# Supplementary Note: Sequential Edits to a Minibinder Against an AraC-Type Helix-Turn-Helix Protein

## Target, site and starting design

The target is a protein from Alteromonadales annotated as an AraC-type helix-turn-helix protein; the sequence used may be only one domain of it. The AraC family is best known for regulators of transcription.

Target sequence: MKMYKQLLKIALVVSSLSFASGFFNLAMANNSELNQSIQDLKQQVLELNRKLFILEEDLLFPASNQLAVFISLDVGQFFKLDSVELKLNDQPIAGTLYTDRQRTALEQGGIQKLFIGNIKEGEHSLTAFFIGLDKQGNNIKKAKQFSFEKFDEASMIEFKLVDDTGSQQAKVEVEEWVL

The binder is a 67-residue minibinder. Starting sequence: MKEKVLELLKAFRKNGGKASMEFPAEQAEEAIKLLKALVLFTDDGIFVFRAKKKGNNATISIEKFDD

Predicted starting complex, target first:
Amino acid sequence: MKMYKQLLKIALVVSSLSFASGFFNLAMANNSELNQSIQDLKQQVLELNRKLFILEEDLLFPASNQLAVFISLDVGQFFKLDSVELKLNDQPIAGTLYTDRQRTALEQGGIQKLFIGNIKEGEHSLTAFFIGLDKQGNNIKKAKQFSFEKFDEASMIEFKLVDDTGSQQAKVEVEEWVL
Amino acid sequence: MKEKVLELLKAFRKNGGKASMEFPAEQAEEAIKLLKALVLFTDDGIFVFRAKKKGNNATISIEKFDD
């Protein structure tokens, strides 16, 4: 008669362990699913951040078919700028008259975008004309032609008017920008 | 370095056309080239870009001149 009480106690203990083991397995399964979901979300966030960074760069950079032309001054007292004209393949594409304030900004080392547009691959020629006054107040026109080949990448070209110590005049220099 | 140039550009636009930021001196030339391209491609106007070296750092600054 006493033996069934011991068996009943053992059965209750075994049943309690089975129930606790089942609850532990359910909790472990939920934690594993949650951890896998967190890792998936982390990967999605990392990929989204990478895509947003690439998109931001693409929106800000010049397109591969573009030409941008910039002008700047590095002259002090030998040239007073009035206007600039730009030709592409002998065709007028830009022209600007400058106010005194705009001229002063350029003389302080300012840079201005004179032209942006789309051009085909192949050979091209830019001609920039800087029109103004010399030190004596005489009208002068400084010109520079720059031939280049357009590839499937943005072309960024700066025309700079600089002092030439040897001639005691302004001259036009050209720089192509590489990113 | 590219992220820091984008921060400088955002500060420039937020501050109404003037900002500066320190860069490692060895990055200054590349950083100012990138900043010039980003600004002059997207914005109209006359802009002054400066780099001032001080030891191992350089301060890169940009200012827009209004009409």
């Amino acid at each position: 008669m006493k033996m069934y009480k011991q068996l009943l106690k053992i059965a209750l203990v075994v049943s309690s362990l089975s129930f606790a083991s089942g609850f532990f397995n359910l909790a472990m399964a939920n934690n594993s699913e949650l951890n896998q979901s967190i890792q998936d979300l982390k990967q999605q966030v990392l990929e989204l951040n990478r895509k947003l960074f690439i998109l931001e760069e693409d929106l800000l950079f010049p397109a591969s078919n573009q030409l941008a032309v910039f002008i700047s001054l590095d002259v002090g007292q030998f040239f007073k700028l009035d206007s600039v004209e730009l030709k592409l393949n002998d065709q007028p594409i830009a022209g600007t008259l400058y106010t005194d304030r705009q001229r002063t900004a350029l003389e302080q080392g300012g840079i201005q975008k004179l032209f942006i547009g789309n051009i085909k691959e192949g050979e091209h020629s830019l001609t920039a004309f800087f029109i103004g006054l010399d030190k004596q107040g005489n009208n002068i026109k400084k010109a520079k032609q720059f031939s280049f080949e357009k590839f499937d990448e943005a072309s960024m070209i700066e025309f700079k008017l600089v002092d030439d110590t040897g001639s005691q005049q302004a001259k036009v220099e050209v720089e192509e920008w590489v990113l | 370095m590219k992220e820091k140039v984008l921060e400088l550009l955002k500060a420039f636009r937020k501050n109404g056309g003037k900002a500066s930021m320190e860069f490692p001196a060895e990055q200054a030339e590349e950083a100012i080239k990138l900043l010039k391209a980003l600004v002059l491609f997207t914005d109209d106007g006359i802009f002054v870009f400066r780099a001032k070296k001080k030891g191992n750092n350089a301060t890169i600054s940009i200012e827009k001149f209004d009409d």

All structures and binding changes below are a computer model's estimates; none has been measured in the laboratory.

The site mixes greasy and charged surface. Target residues L59, L60, F61 and P62 form one hydrophobic patch, and F70, I111, I116, M156, W177 and L179 supply others. Target K113 and R101 add positive charge, while A105, G109 and G110 leave room for close approach. The starting binder meets this surface with helix 2 (K36, L38, L40, F41), the following loop (D44, I46), strand 2 (F47, V48, F49) and its C-terminal tail (F65, D67).

Each round tests its edits on the incumbent, the best design so far. At first, that is the starting design.

## Round 1: A37K and F65L

Once A37K and F65L are introduced, the binder is predicted to become neither tighter nor weaker, so the incumbent stays. A37, on helix 2, rests against target L179, and K37 keeps that contact. In the tail, F65 touches target A105 and Q108; the smaller L65 keeps only A105. Binder L38 also loses L60, and D67 loses its hydrogen bond to Q102. Lysine's long carbon chain probably lets it stay beside L179 despite its charge.

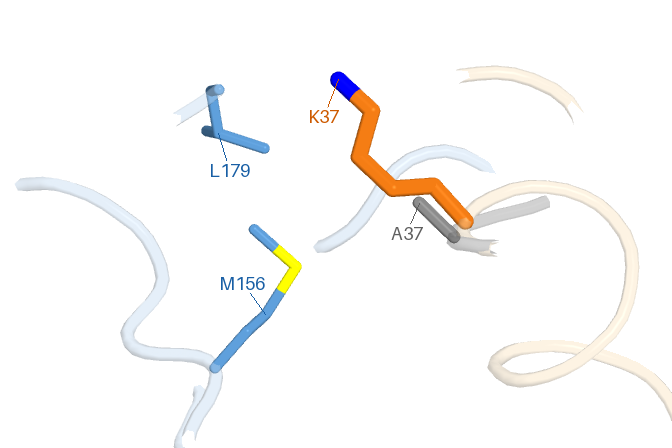
Close-up of A37K near target M156 and L179, with the old side chain gray, the new one orange and the target's residues blue. In every panel, a dashed line is a polar contact in that particular model; the description keeps to bonds found in a majority of the models.

## Round 2: L9E and F47W

L9E and F47W, placed in the incumbent, are predicted to shift binding unfavorably, by a plain margin. The incumbent stays. Position 9, on helix 1, has no lasting contact with the target before or after. F47, on strand 2, pairs backbone to backbone with target I111, and W47 preserves that pairing. The whole pose moves, however: binder L38 loses L60, while L6 gains target L7. Tryptophan's extra bulk may contribute, but the two edits cannot be separated.

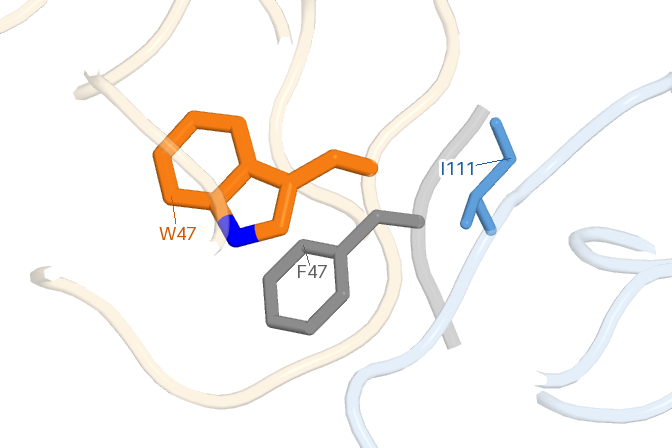
Close-up of F47W beside target I111.

## Round 3: L40I and T42W

L40I and T42W against the target: strongly unfavorable, by prediction. The incumbent stays. L40 sits centrally on helix 2, touching target F70, I111 and W177 while its backbone hydrogen-bonds to K113. I40 keeps F70 and I111 but loses W177 and the backbone bond. T42 gives up its contact with L60, and W42 offers only a light touch on K113. The pose shifts, L38 loses L60, and R50 gains a hydrogen bond to Q108. Isoleucine is as greasy as leucine, so its different shape may matter here, though W42 could equally be at fault.

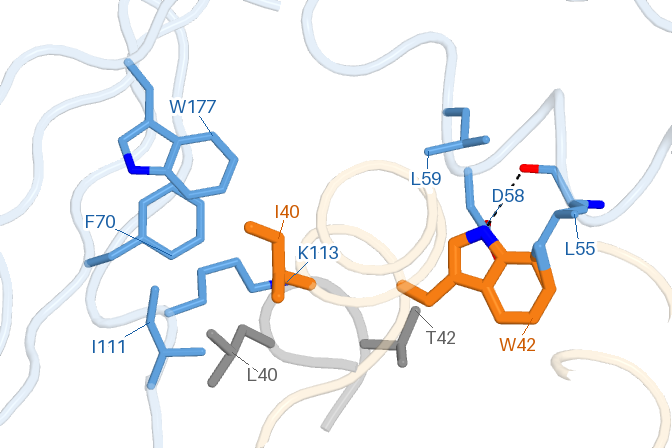
Close-up of L40I and T42W with target L55, D58, L59, F70, I111, K113 and W177.

## Round 4: L38M and R50K

For this binder, L38M and R50K are predicted to be binding-neutral, and the incumbent stays. L38, on helix 2, covers target L60 and F61, and M38 covers both as well. R50, on strand 2, grazes Q108; K50 loses even that. Binder L9 picks up L60. Methionine is hydrophobic and close to leucine in size, which probably explains why the patch accepts it.

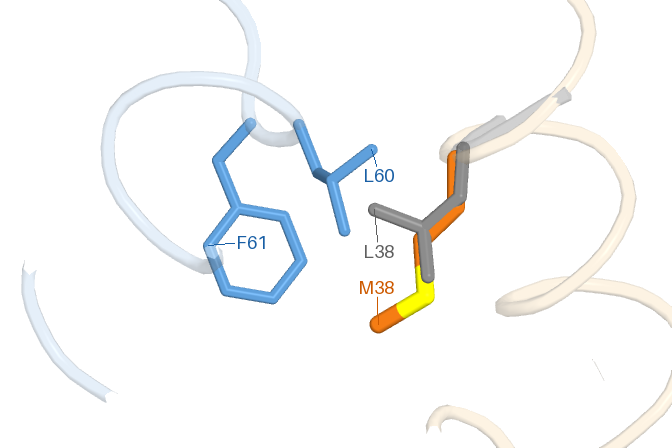
Close-up of L38M against target L60 and F61.

## Round 5: F49Y and R50I

Once F49Y and R50I are introduced, the binder is predicted to become much weaker, and the incumbent stays. Both residues lie on strand 2. F49 leans on target I111, and Y49 still does. I50 loses the light touch on Q108, but K50 lost it too in round 4 without a predicted cost. Binder F65 even gains R101 and Q102. The contacts therefore do not explain the size of the drop; tyrosine's added polarity beside I111 is one possible cause.

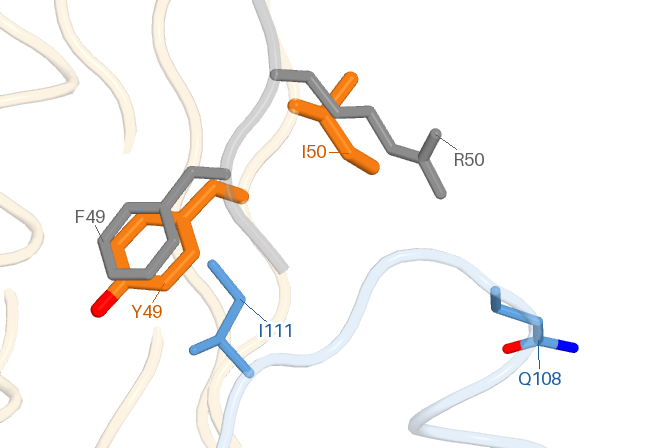
Close-up of F49Y and R50I with target Q108 and I111.

## Round 6: K36V and I46Y

K36V and I46Y, placed in the incumbent, are predicted to shift binding very unfavorably. The incumbent stays. K36, on helix 2, lies along target I111 and W177. I46, in the loop after that helix, nestles among Q102, A105, L106, G110 and Q112. With both edits, the model can no longer place the binder reliably, so no new contacts can be described. Tyrosine is larger and more polar than isoleucine and may not suit this crowded spot, but V36 remains an equal suspect.

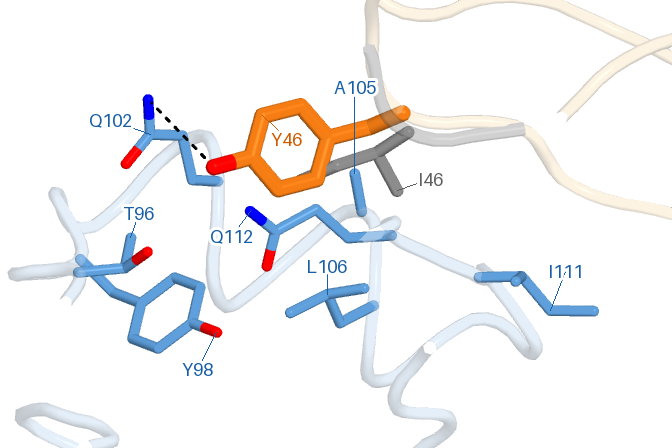
Close-up of I46Y with target T96, Y98, Q102, A105, L106, I111 and Q112.

## Round 7: V48I and D66E

V48I and D66E against the target: favorable, by prediction, and plainly so. This design becomes the incumbent. V48, on strand 2, contacts target G109; the larger I48 spreads lighter touches over A105, Q108, G109 and G110. In the tail, D66 has no stable partner, whereas E66 hydrogen-bonds to R101 through its backbone. Nearby, F65 gains R101 and Q102, and D67 forms a salt bridge with R101. That new pairing of opposite charges may help, though the credit cannot be divided between the edits.

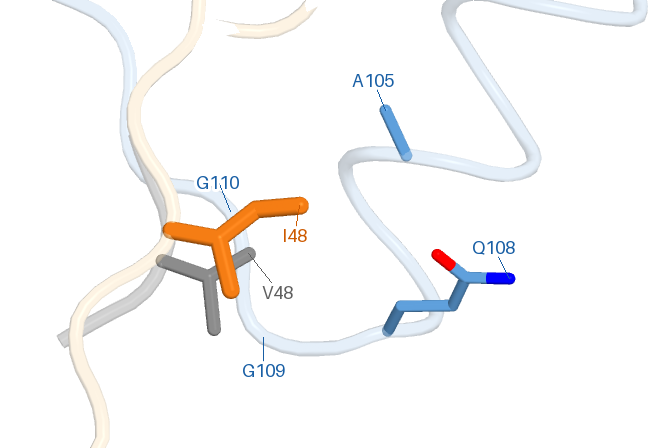
Close-up of V48I with target A105, Q108, G109 and G110.

## Round 8: A37I and F41Q

For this binder, A37I and F41Q are predicted to be binding-neutral, so the round 7 design remains the incumbent. On helix 2, I37 keeps target L179 and adds M156 and W177. F41 in the incumbent touches P62, Q66, A68, F70, I116 and M156, with a backbone hydrogen bond to K113. Q41 retains P62 and I116 and gains a hydrogen bond to Q66, but loses the rest. Binder L38 also loses F61. The added greasy contact at 37 may offset what is lost at 41.

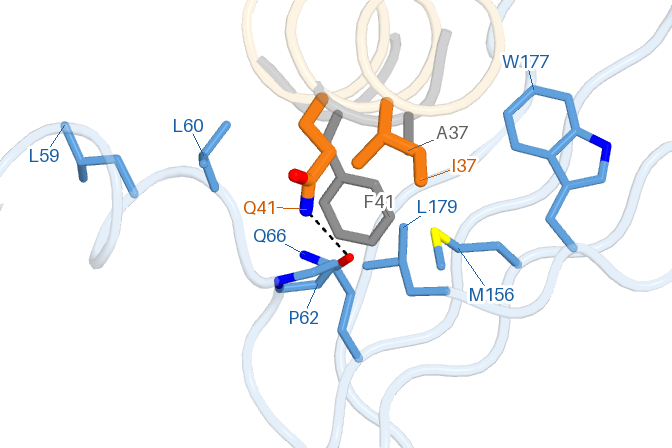
Close-up of F41Q and A37I with target L59, L60, P62, Q66, M156, W177 and L179.

## Round 9: K33L and F41I

Once K33L and F41I are introduced, the binder is predicted to become plainly tighter. It becomes the incumbent, now carrying K33L, F41I, V48I and D66E. K33, near the middle of helix 2, only brushes target V178 and L179; L33 settles against W177 and L179. I41 keeps P62, I116 and the backbone bond to K113, while giving up Q66, A68, F70 and M156. A greasy leucine suits W177 and L179 better than a charged lysine, a likely reason for the gain, although F41I arrives with it.

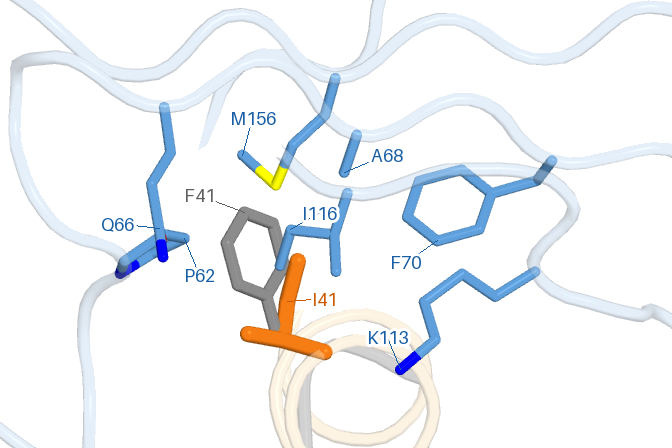
Close-up of F41I with target P62, Q66, A68, F70, K113, I116 and M156.

## Round 10: L9Y and F47N

L9Y and F47N, placed in the incumbent, are predicted to leave binding where it was, and the incumbent stays. Y9 gains target L60 from helix 1. N47 keeps the backbone pairing with I111, which does not depend on the phenylalanine side chain. Binder D44 gains a backbone bond to Q112, I48 gains G109, and F49 pairs with G109 through its backbone. Against this, L40 loses Q112, W177 and its backbone bond to K113. Gains and losses may roughly cancel.

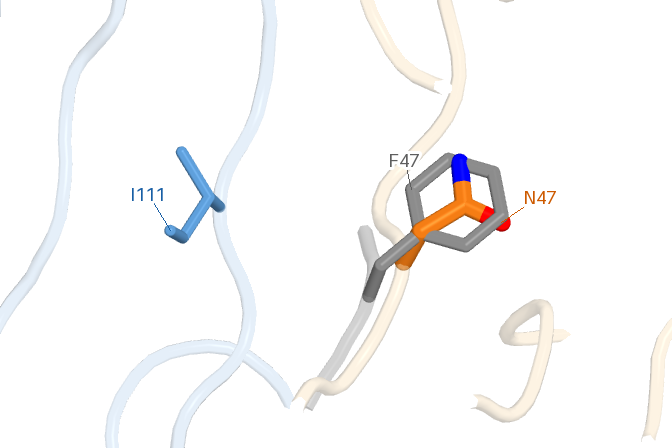
Close-up of F47N beside target I111.

## Round 11: A37L and D44F

A37L and D44F against the target: strongly unfavorable, by prediction. The incumbent stays. L37 keeps L179 and adds target M156 and W177. In the loop, D44 forms a salt bridge with K113; F44 touches the same lysine but carries no charge. L40 loses Q112, and D67 loses its hydrogen bond to Q102. Losing the opposite charge beside K113 is a plausible cause, but L37 is not cleared.

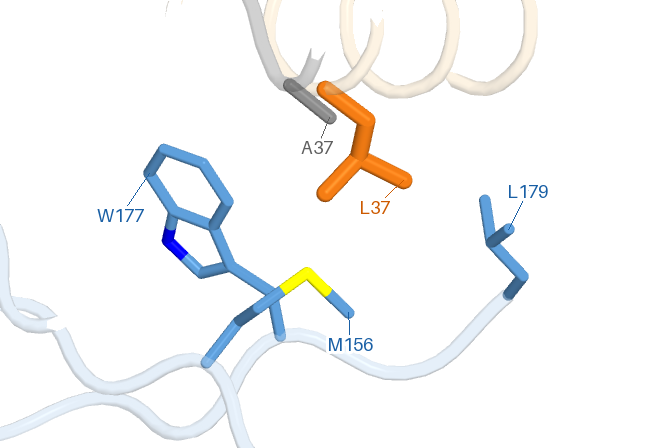
Close-up of A37L with target M156, W177 and L179.

## Round 12: L40H and F65W

For this binder, L40H and F65W are predicted to hinder binding badly, and the incumbent stays. H40 holds target F70 and I111, adds side-chain contact with K113 and keeps its backbone bond there, but loses Q112 and W177. W65 matches F65, touching R101, Q102 and A105. A37 gains M156, while I41 loses I116 and its bond to K113, and D67 loses its bond to Q102. Polar histidine probably suits this greasy center less well than leucine.

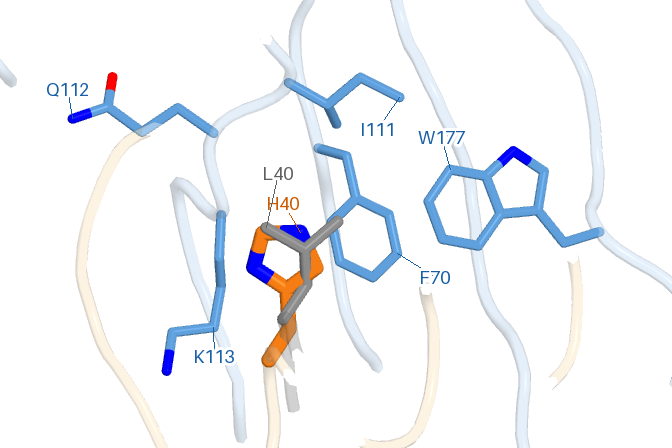
Close-up of L40H with target F70, I111, Q112, K113 and W177.

## Round 13: E29D and F47N

Once E29D and F47N are introduced, the binder is predicted to become neither tighter nor weaker. The incumbent stays. Position 29, on helix 2, has no lasting contact either way, and aspartate keeps the negative charge. N47 again holds the backbone pairing with target I111. I48 gains G109, F49 gains a backbone pairing with G109, and L40 loses Q112. The preserved pairing probably explains the tolerance at 47.

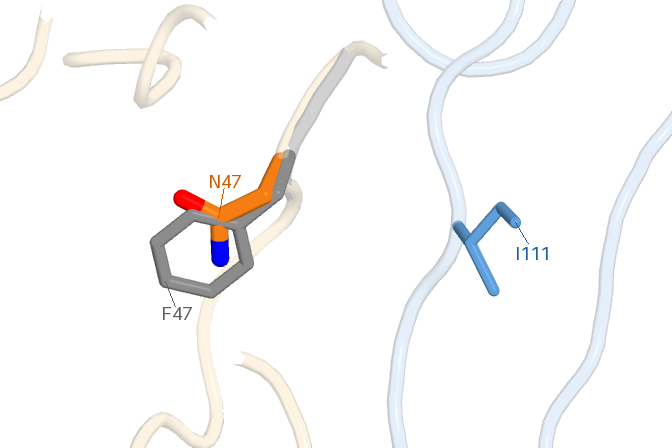
Close-up of F47N and target I111, here in the design that also carries E29D.

## Round 14: K2Q and L38G

K2Q and L38G, placed in the incumbent, are predicted to leave binding where it was, and the incumbent stays. K2, at the start of helix 1, grazes target L60; Q2 moves onto F61. L38 covers L60, whereas G38, with no side chain beyond hydrogen, only skims L59 and L60. Q2's new contact may compensate, but the contacts do not settle why so large a trim is predicted to cost nothing.

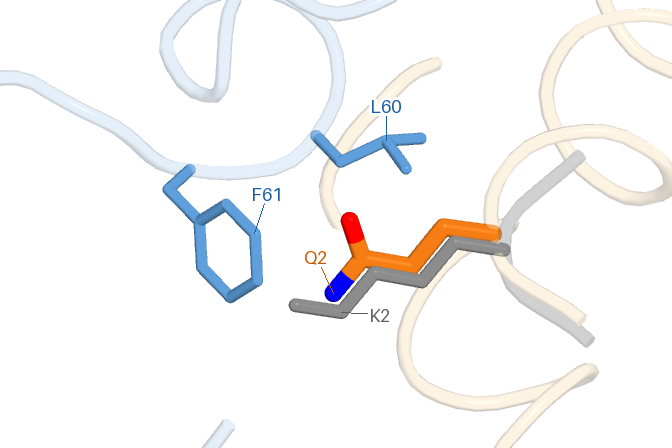
Close-up of K2Q with target L60 and F61.

## Round 15: A37L and F49W

A37L and F49W against the target: strongly unfavorable, by prediction. The incumbent stays. L37 again adds target M156 and W177 to L179, and W49 still rests on I111. The only listed loss is L40's contact with Q112, which also vanished in round 13 at no predicted cost. The contacts thus leave the drop unexplained; the added bulk of either side chain may be poorly tolerated.

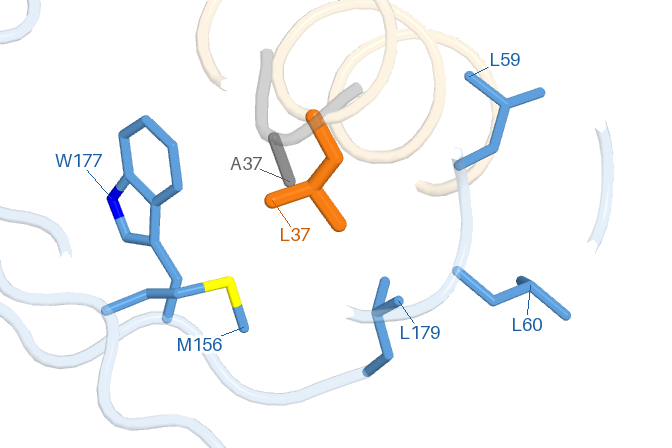
Close-up of A37L with target L59, L60, M156, W177 and L179.

## Round 16: L33E and K64L

For this binder, L33E and K64L are predicted to hinder binding badly, and the incumbent stays. L33 lies against target W177 and L179. E33 loses both and brings its negative charge close to target E175. Position 64, on strand 3, has no lasting contact before or after, and D67 loses its bond to Q102. Repulsion between like charges, together with the lost greasy contact, is the likely reason.

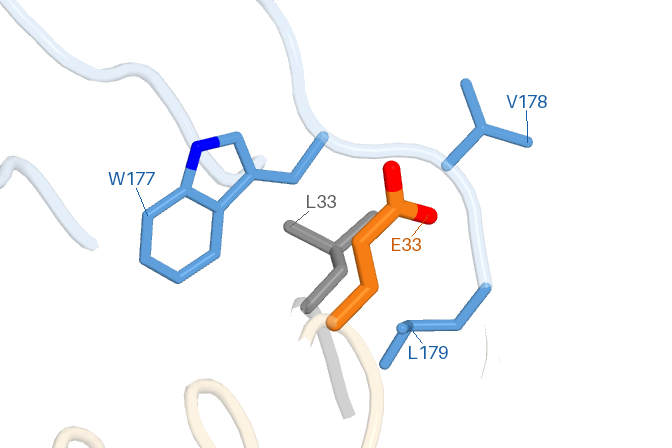
Close-up of L33E with target W177, V178 and L179.

## Round 17: I41F and F65W

Once I41F and F65W are introduced, the binder is predicted to become neither tighter nor weaker, and the incumbent stays. F41 recovers target Q66, A68, F70 and M156 alongside P62 and I116, but loses the backbone bond to K113. W65 keeps R101, Q102 and A105. In the tail, E66 loses its backbone bond to R101 and D67 its bond to Q102. The wider greasy contact may pay for the lost hydrogen bonds.

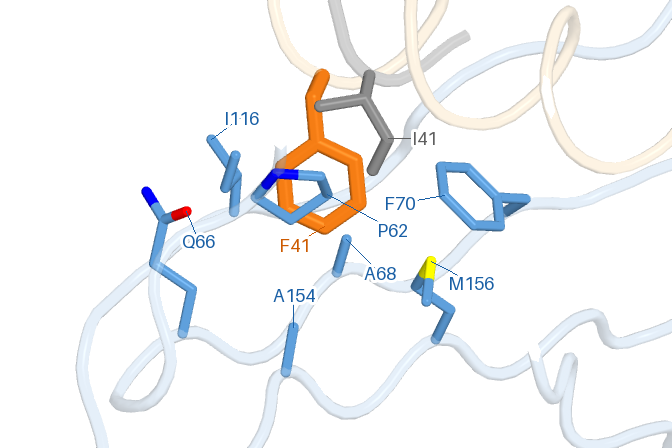
Close-up of I41F with target P62, Q66, A68, F70, I116, A154 and M156.

## Round 18: G45E and F65Y

G45E and F65Y, placed in the incumbent, are predicted to shift binding very unfavorably. The incumbent stays. In the loop, G45 lightly touches target I111, Q112 and K113; E45 loses K113. Y65 keeps R101 and A105 but loses Q102. L6, K10 and I48 gain E57, F53 and G109 respectively. Meanwhile A37 loses L179, and both L40 and E66 lose their backbone bonds, to K113 and R101. Replacing tiny glycine with a bulky, charged residue may disturb the loop, though Y65 shares the suspicion.

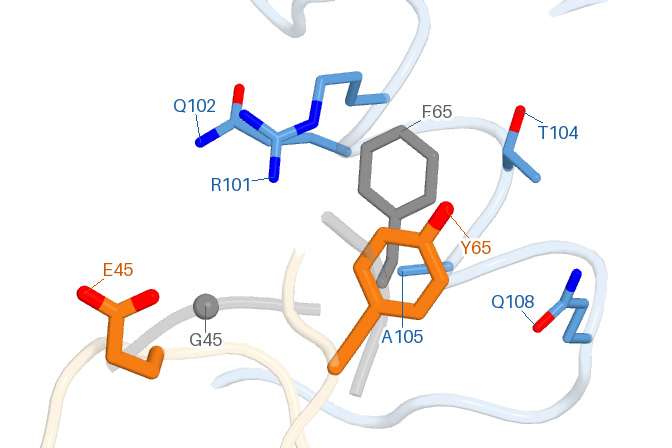
Close-up of F65Y and G45E with target R101, Q102, T104, A105 and Q108.

## Final design

The overall best is the round 9 design, which differs from the start by K33L, F41I, V48I and D66E. It is predicted to bind far better than the starting design, and its modelled interface is confident.

Final sequence: MKEKVLELLKAFRKNGGKASMEFPAEQAEEAILLLKALVLITDDGIFIFRAKKKGNNATISIEKFED

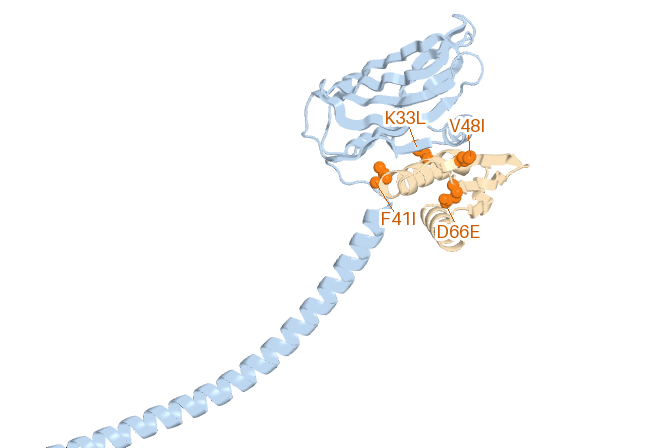
The whole final complex, with the target pale blue, the binder pale orange and the side chains that differ from the start shown as orange spheres.

## What this target wants from a binder

The predictions favor a greasy helix 2 against target F70, I111, W177 and L179. Position 40 is best left as leucine: isoleucine and histidine both coincide with large predicted losses. The case against histidine is stronger, because its partner F65W also appears in round 17, which is predicted neutral. Position 33 favors leucine and should avoid glutamate near target E175. Position 37 accepts alanine, lysine or isoleucine in the pairs tried, while leucine appears in two poor pairs, so extra contact there is no guarantee of a predicted gain. Positions 38 and 41 are forgiving.

In the loop, the predictions favor aspartate at 44, opposite target K113, and isoleucine at 46; glycine at 45 is the safer choice. On strand 2, position 47 works mainly through its backbone and tolerates asparagine, but phenylalanine at 49 looks worth keeping, since tyrosine and tryptophan both accompany large predicted losses. Isoleucine at 48 and glutamate at 66 are favored as a pair. At 65, phenylalanine is the safe choice: leucine and tryptophan each appear in a neutral pair, tyrosine only in a poor one. An acid at 67 suits target R101.

Most of these lessons come from paired edits, so they mark where to test single changes next. What the predictions advise against is clearer: negative charge near E175, polar groups in the greasy center, and the assumption that more contacts mean tighter predicted binding.